Nanobody edits against a Bacteroidota group II intron maturase-specific domain-containing protein

Target sequence: MSKIAELLKLKLRGWINYYSKFRMSEMRKLFKVLHLRLTKWIRNKYRRFRKKPWYVGYKYLQQLSRDFPNLFEHWQYEGFRP

Starting nanobody, numbered sequentially along the chain, as is the target: EVQLVESGGGLVQAGGSLRLSCAASGSISDDDRMGWYRQAPGKQRVVVASILPDNLALYSNSVKGRFTISRDNAKNTVYLQMNSLKPEDTAVYYCWLLDDNVDSYWGQGTQVTVSS

This is the structural model for those sequences.
């Protein structure tokens, strides 16, 4: 499991608990922003993605979430996956 | 184009070990994500393990602690060390590669049969 995923796991649990008082649509918006940041991180970490359209990095993240839905806490909820 | 050739499958008793190998050829990058999937009779093909470019290994919960994925980039080969095998591990094991367009490539599969 990625060290970054482990560090974010505890933060995401706190965010989900904190935002449980908010509407689900607001929580989905927050996780969309998180996924755009993760996509940017993937594109910067793996240089071959820098030459590809942005959506290719996002597809990579989607594939990862399908195979490993426990990698990030929020991926266990279908509405919060990328 | 990418070709994947699996080897190392076979029949083994429960509690035993096997090591699968997958040799990759063609347009291969060290940055490609590779892994293993398996398909038991009558079931969907599911992920077993994946290895990311920085050698970060990810496992399904059913194999964590028993299976180890590794990669030898000099040989363009990925390995799956399977220990403490159980009858429920019986399946056809497929090597998998995800290229820089997020397109999947699959091997032909190798049968693993674990007898009780």
């Amino acid at each position: 499991m990625s060290k970054i995923a482990e560090l974010l796991k505890l933060k995401l649990r706190g965010w989900i608990n904190y935002y449980s008082k908010f509407r689900m649509s607001e929580m989905r918006k927050l996780f969309k922003v998180l996924h755009l940041r993760l996509t940017k991180w993937i594109r910067n970490k793996y240089r071959r993605f820098r030459k590809k359209p942005w959506y290719v990095g996002y597809k990579y993240l989607q594939q990862l979430s399908r195979d490993f839905p426990n990698l990030f806490e929020h991926w266990q909820y279908e509405g919060f996956r990328p | 184009e990418v070709q994947l050739v699996e080897s190392g499958g076979g029949l083994v008793q429960a509690g035993g070990s096997l090591r699968l190998s997958c040799a990759a050829s063609g347009s291969i990058s060290d940055d490609d994500r590779m892994g293993w999937y398996r398909q038991a009779p009558g079931k969907q093909r599911v992920v077993v393990a994946s290895i990311l470019p920085d050698n970060l290994a990810l496992y399904s919960n059913s194999v964590k602690g028993r299976f180890t994925i590794s990669r030898d980039n000099a040989k363009n080969t990925v390995y799956l060390q399977m220990n403490s095998l159980k009858p429920e591990d019986t399946a056809v094991y497929y090597c998998w590669l995800l290229d820089d367009n997020v397109d999947s490539y699959w091997g032909q599969g190798t049968q693993v049969t674990v007898s009780s």

All structures here are modelled, and every effect on binding is a computed judgment of the interface, not a measurement.

1. The first candidate is R33F+L58I. In the starting nanobody, R33 of CDR1 lies against target Y60 and L64 and hydrogen-bonds to target Q63, while L58 of CDR2 rests on target F68 and L71. The pair gives a predicted loss, so the starting sequence remains the working design. No reliable pose emerges, leaving no contacts from which to assign the loss to either edit.

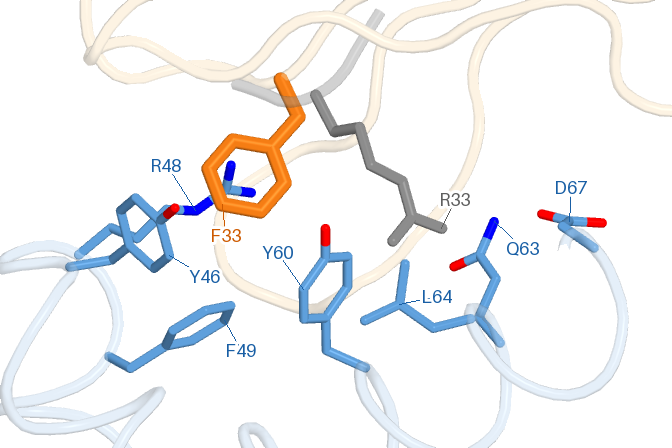
R33F near target Y60, Q63 and L64, with the old side chain gray, the new one orange and target residues blue. In every panel, a dashed line is a polar contact in that particular model; the text counts only contacts that most of the models share.

2. R33F+L98Q combines the same CDR1 edit with one in CDR3, where L98 touches target Y60 and Q63. This candidate outperforms in silico and becomes the working design. F33 settles among target Y46, R48 and Y60, and Q98 hydrogen-bonds to target R48 and Q63. Binder D32 gives up its salt bridge to target R48, while binder D31 forms one with target R47. An aromatic ring between tyrosines and an amide beside polar groups plausibly suit this patch, though the two edits share the credit.

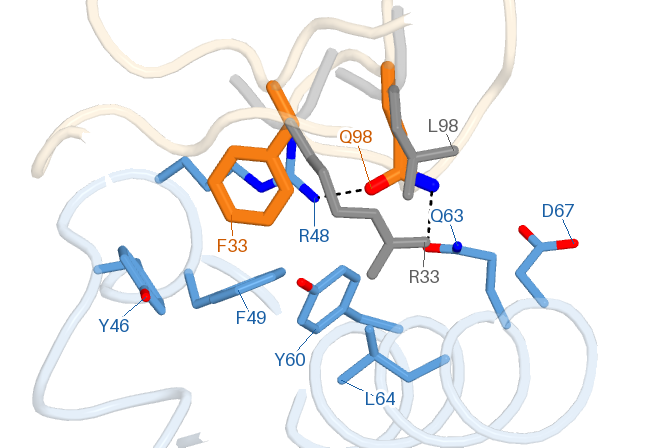
R33F+L98Q with target Y46, R48, Y60 and Q63.

3. F33R+N101D restores arginine in place of the ring touching target Y46, R48 and Y60, and puts an acid at CDR3 N101, which hydrogen-bonds to target K52 and, through backbone, K59. A weaker binder is expected. The placement is too uncertain to yield contacts, but arginine may be unwelcome so close to the positive charge of target R48.

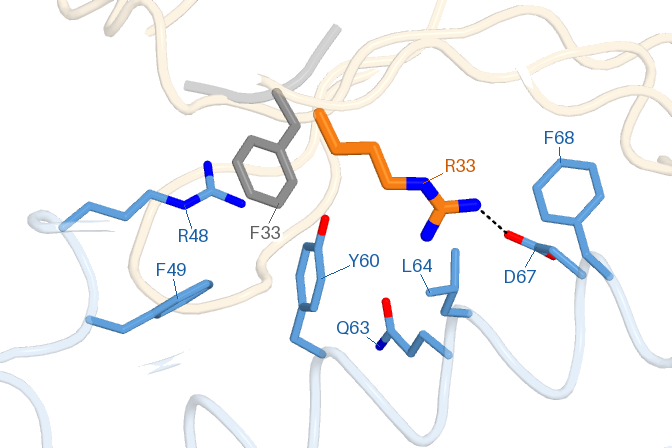
F33R with target R48, F49, Y60 and Q63.

4. L52F+L56I alters two CDR2 leucines, L52 against target Y46 and L56 against target M1. The candidate underperforms in silico. F52 reaches target Y60 as well as Y46, but I56 only grazes target K45, and binder Q98 no longer lies against target R48. The larger ring's extra reach apparently fails to offset what is lost elsewhere.

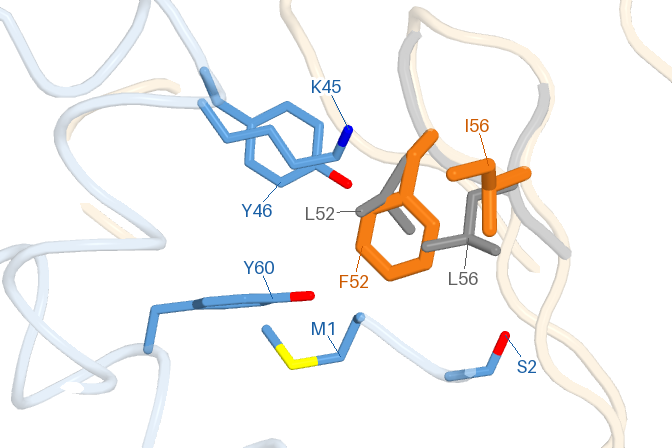
L52F+L56I with target M1, K45, Y46 and Y60.

5. S50G+L58I changes two CDR2 residues facing target F68, which S50 just brushes and L58 contacts more fully. The predicted loss is large, and the model cannot place the nanobody with confidence. Glycine may loosen the strand that presents this face, but nothing here separates its effect from that of isoleucine.

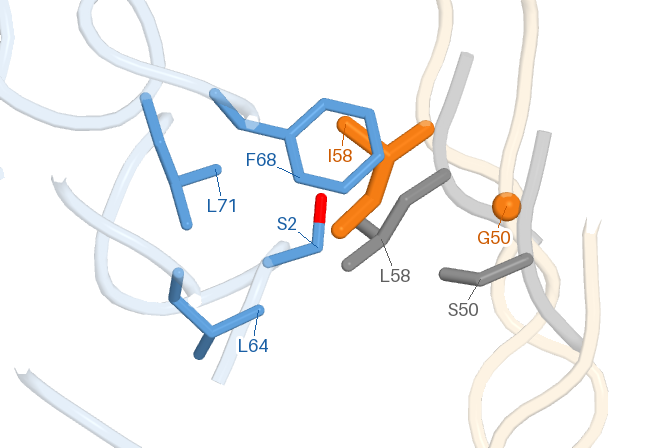
S50G+L58I with target L64, F68 and L71.

6. In D31S+L58V, the edits replace CDR1 D31, salt-bridged to target R47, and L58, which leans on target F68. The result is expected to bind more weakly. V58 still meets F68, but S31 retains only a glancing contact with target R48, and the salt bridge from binder D54 to target K45 disappears too. Poorer charge pairing along this basic stretch is a likely contributor.

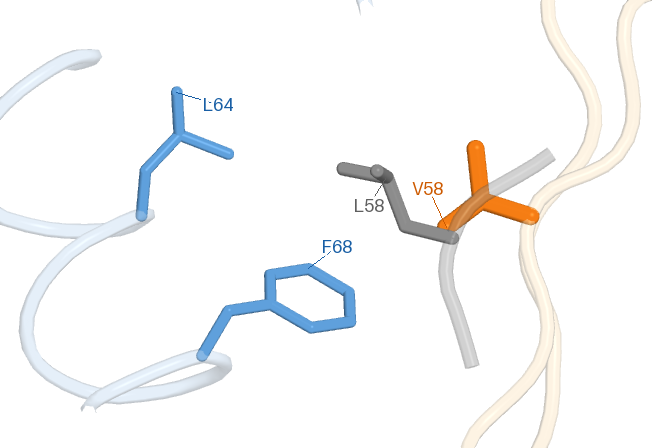
L58V with target L64 and F68.

7. S50T+P53M enlarges S50, at the edge of target F68, and replaces CDR2 P53, which has no consistent partner. Predicted binding is essentially unchanged, and the working design stays. T50 now sits against F68 and M53 against target Y46, while binder D100 slips off target R48. The added nonpolar contact seems tolerated, with no net benefit.

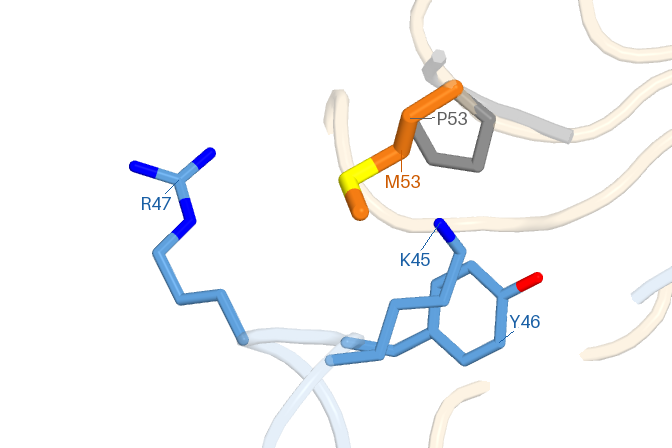
P53M with target K45, Y46 and R47.

8. L52Y+L58H puts rings in place of the leucines that touch target Y46 and F68, respectively. This candidate underperforms by a wide margin in silico and has no dependable pose. A polar histidine may be a poor match for the hydrophobic surface around target F68, although tyrosine's bulk could also matter.

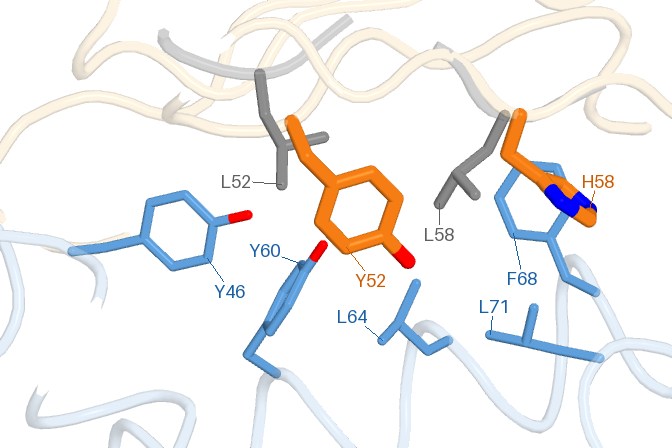
L52Y+L58H laid onto the working design's pose, with target Y46, Y60, F68 and L71.

9. P53G+D100E removes the ring of P53, which lacks a steady partner, and lengthens CDR3 D100, which lies along target R48 and K52 and forms a salt bridge with the lysine. A loss is predicted. E100 keeps the bridge but leaves R48, G53 finds no partner, and binder F33 loses target Y46 and R48. Preserving the charge is apparently not enough when a longer acid or a more flexible loop shifts the fit.

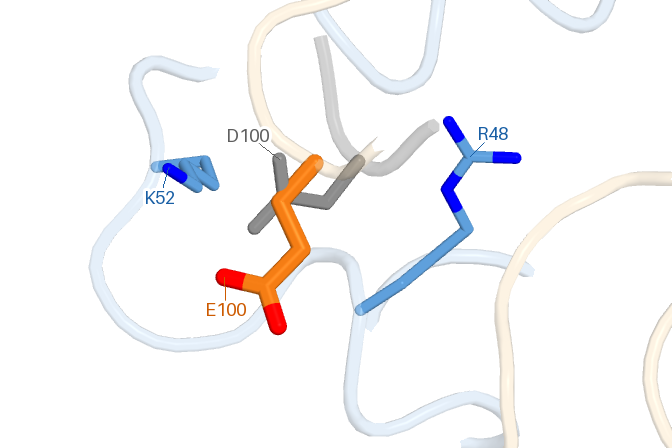
D100E with target R48 and K52.

10. D54Y+D100Y exchanges two acids for tyrosines: CDR2 D54 pairs with target K45, and D100 with target K52. A much weaker binder is expected. The model offers no trustworthy arrangement, but removing both charge pairs from a basic surface while adding bulk is a reasonable explanation.

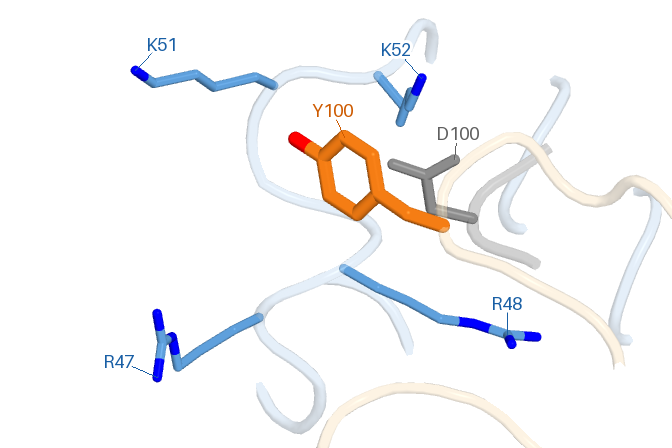
D100Y laid onto the working design's pose, with target R47, R48, K51 and K52.

11. L52Y+P53E edits L52, which touches target Y46, and its unengaged neighbor P53. The pair underperforms in silico. Y52 keeps the contact with Y46, but E53 only skims target R47. Binder D54 loses its bridge to target K45, and binder Q98 and D100 no longer rest on target R48. An acid near this basic stretch probably helps only if it can pair without disturbing existing contacts.

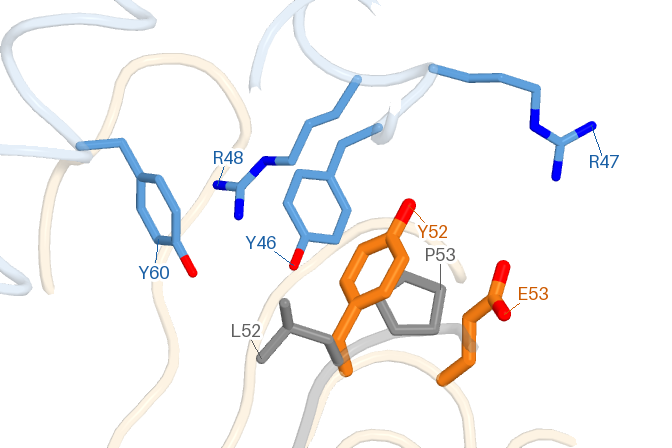
L52Y+P53E with target Y46, R47, R48 and Y60.

12. F33T+D100T places threonine at both F33, nestled among target Y46, R48 and Y60, and D100, the salt-bridge partner of target K52. The outcome is a predicted loss. T33 hydrogen-bonds to target R48 and T100 to target K52, while the bridge from binder D54 to target K45 vanishes. These small polar groups seem unable to replace a broad aromatic surface and a full charge.

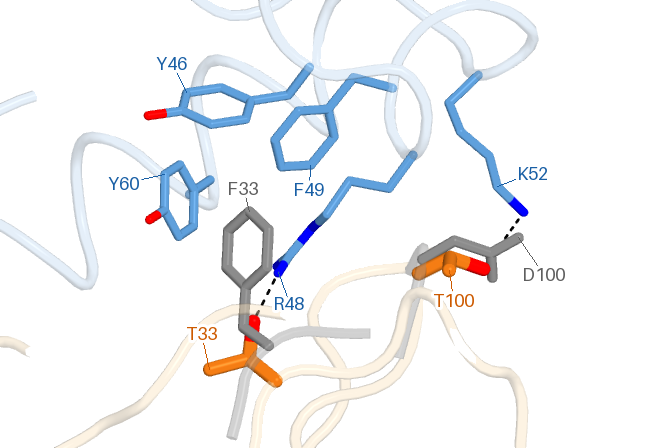
F33T+D100T with target Y46, R48, K52 and Y60.

13. D31E+L58I lengthens the acid paired with target R47 and moves the branch point of the side chain resting on target F68. This candidate is expected to be a stronger binder and takes over as the working design. E31 and I58 keep those partners, and binder D54 adds a hydrogen bond to target Y46. The contacts explain little beyond a possible refinement of fit. Since L58I also appears in the unsuccessful candidates 1 and 5, its value may depend on the accompanying edits.

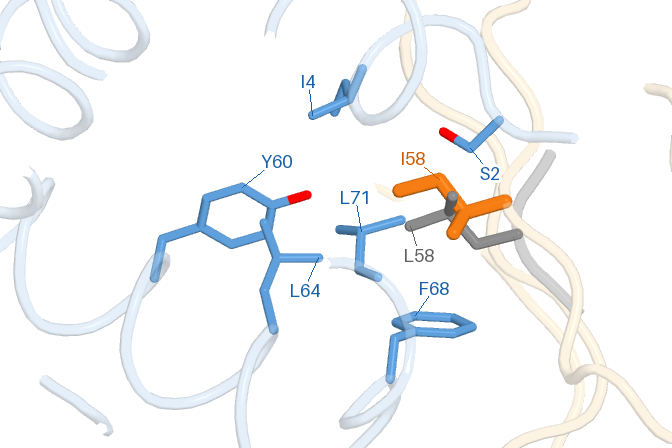
L58I with target L64, F68 and L71.

14. F33M+Y59F replaces F33, now in contact with target Y46, R48, F49 and Y60, and removes the hydroxyl from CDR2 Y59, which grazes target F68. A large predicted loss follows. F59 behaves much like the tyrosine, but M33 holds only Y60, and binder P53 and D54 lose touch with target Y46. The contacts suggest that a flexible hydrophobic chain cannot fill this site as a flat ring does, although the edits are not tested separately.

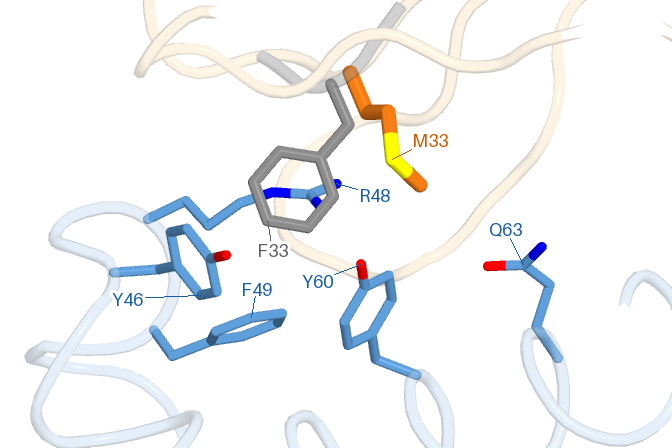
F33M with target Y46, R48, F49 and Y60.

15. N55G+V102S changes CDR2 N55, which has no regular contact, and CDR3 V102, which sits against target V56, K59 and Y60. The candidate brings a predicted gain and is carried forward as the working design. S102 hydrogen-bonds to target R48 and binder S50 closes on target F68, although binder E31 loses its salt bridge to target R47. G55 remains unengaged. Serine may help hold the arginine in place, and glycine may ease the CDR2 turn; either could account for the gain.

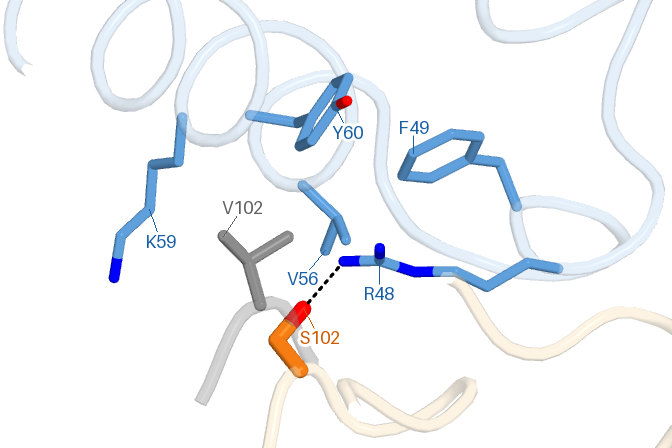
V102S with target R48, V56, K59 and Y60.

16. D54K+N101S reverses the charge of D54, which pairs with target K45 and hydrogen-bonds to target Y46, and shortens N101, a hydrogen-bond partner of target K52. Binding is expected to be far weaker. K54 and S101 make only marginal contact with their respective lysines, and binder S102 loses its bond to target R48. Salt bridges from binder D30 and E31 to target R47 do not make up the difference. Facing lysine with lysine is a likely cost.

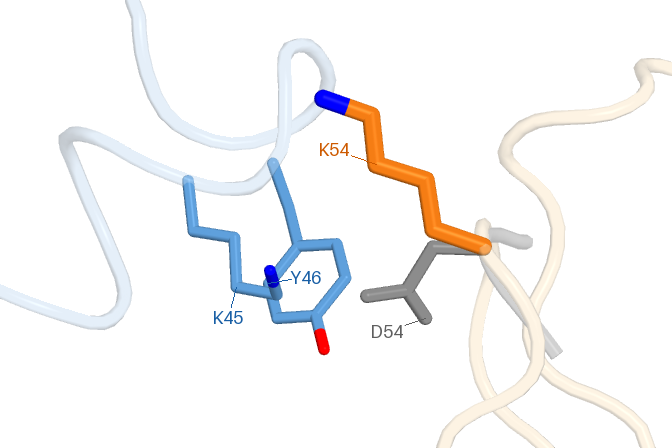
D54K with target K45 and Y46.

17. F33R+Q98G replaces the ring lodged among target Y46, R48, F49 and Y60, along with the glutamine that hydrogen-bonds to target R48 and Q63. It underperforms heavily in silico, and no pose is convincing. The edits presumably strip support from target R48 while placing another positive charge beside it.

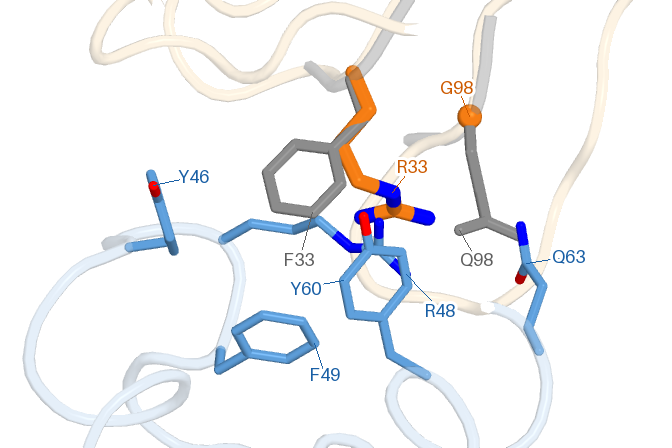
F33R+Q98G laid onto the working design's pose, with target Y46, R48, Y60 and Q63.

18. P53I+L56V introduces beta-branched side chains at P53, which now rests on target Y46, and L56, which reaches target M1 and S2. The predicted loss is large. Without a credible pose the cause stays open, though altered CDR2 geometry or valine's shorter reach could contribute.

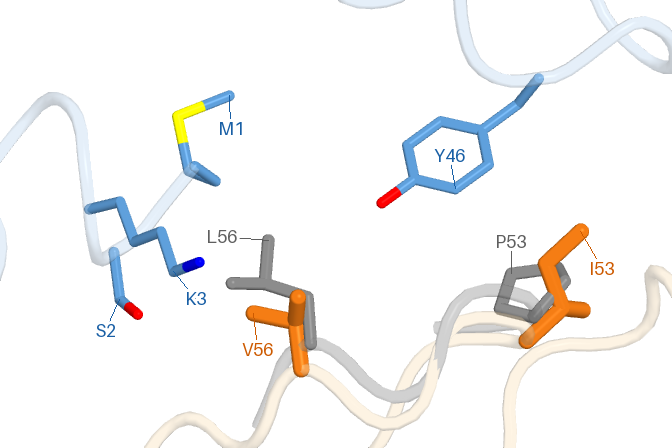
P53I+L56V with target M1, S2 and Y46.

The best design overall is candidate 15, which carries D31E+R33F+N55G+L58I+L98Q+V102S. It far outperforms the starting nanobody in silico, and its interface is predicted with moderate confidence.

Final sequence: EVQLVESGGGLVQAGGSLRLSCAASGSISDEDFMGWYRQAPGKQRVVVASILPDGLAIYSNSVKGRFTISRDNAKNTVYLQMNSLKPEDTAVYYCWLQDDNSDSYWGQGTQVTVSS

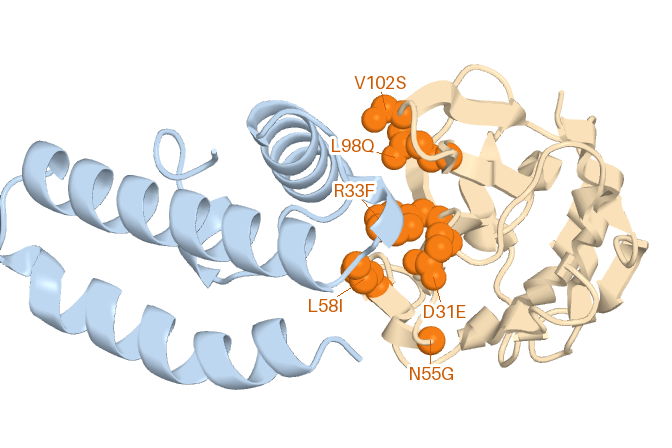
The whole final complex, with the target pale blue, the binder pale orange and side chains that differ from the start as orange spheres.

The predictions favor a binder organized around target R48 and the nearby aromatic residues Y46, F49 and Y60. Phenylalanine at binder position 33 spans that patch, while binder Q98, D99 and S102 supply hydrogen bonds to the arginine, D99 through backbone. Candidates that replace the phenylalanine with arginine, threonine or methionine all fare worse.

Along the target's basic edge, the predictions favor well-placed acids and polar groups: binder E31 beside target R47, binder D54 paired with target K45, and binder D100 and N101 at target K52. They also favor medium-sized hydrophobic side chains, with binder V47 and I58 on target F68, binder L52 and P53 on target Y46, and binder L56 at the target's N terminus.

The changes to avoid appear to be positive charge at binder positions 33 and 54, removal of the acids, larger rings at 52, histidine at 58 and glycine at 50 or 98. Because every candidate carries two edits, these preferences are inferred from combinations, and whether any of the designs binds in reality is unknown.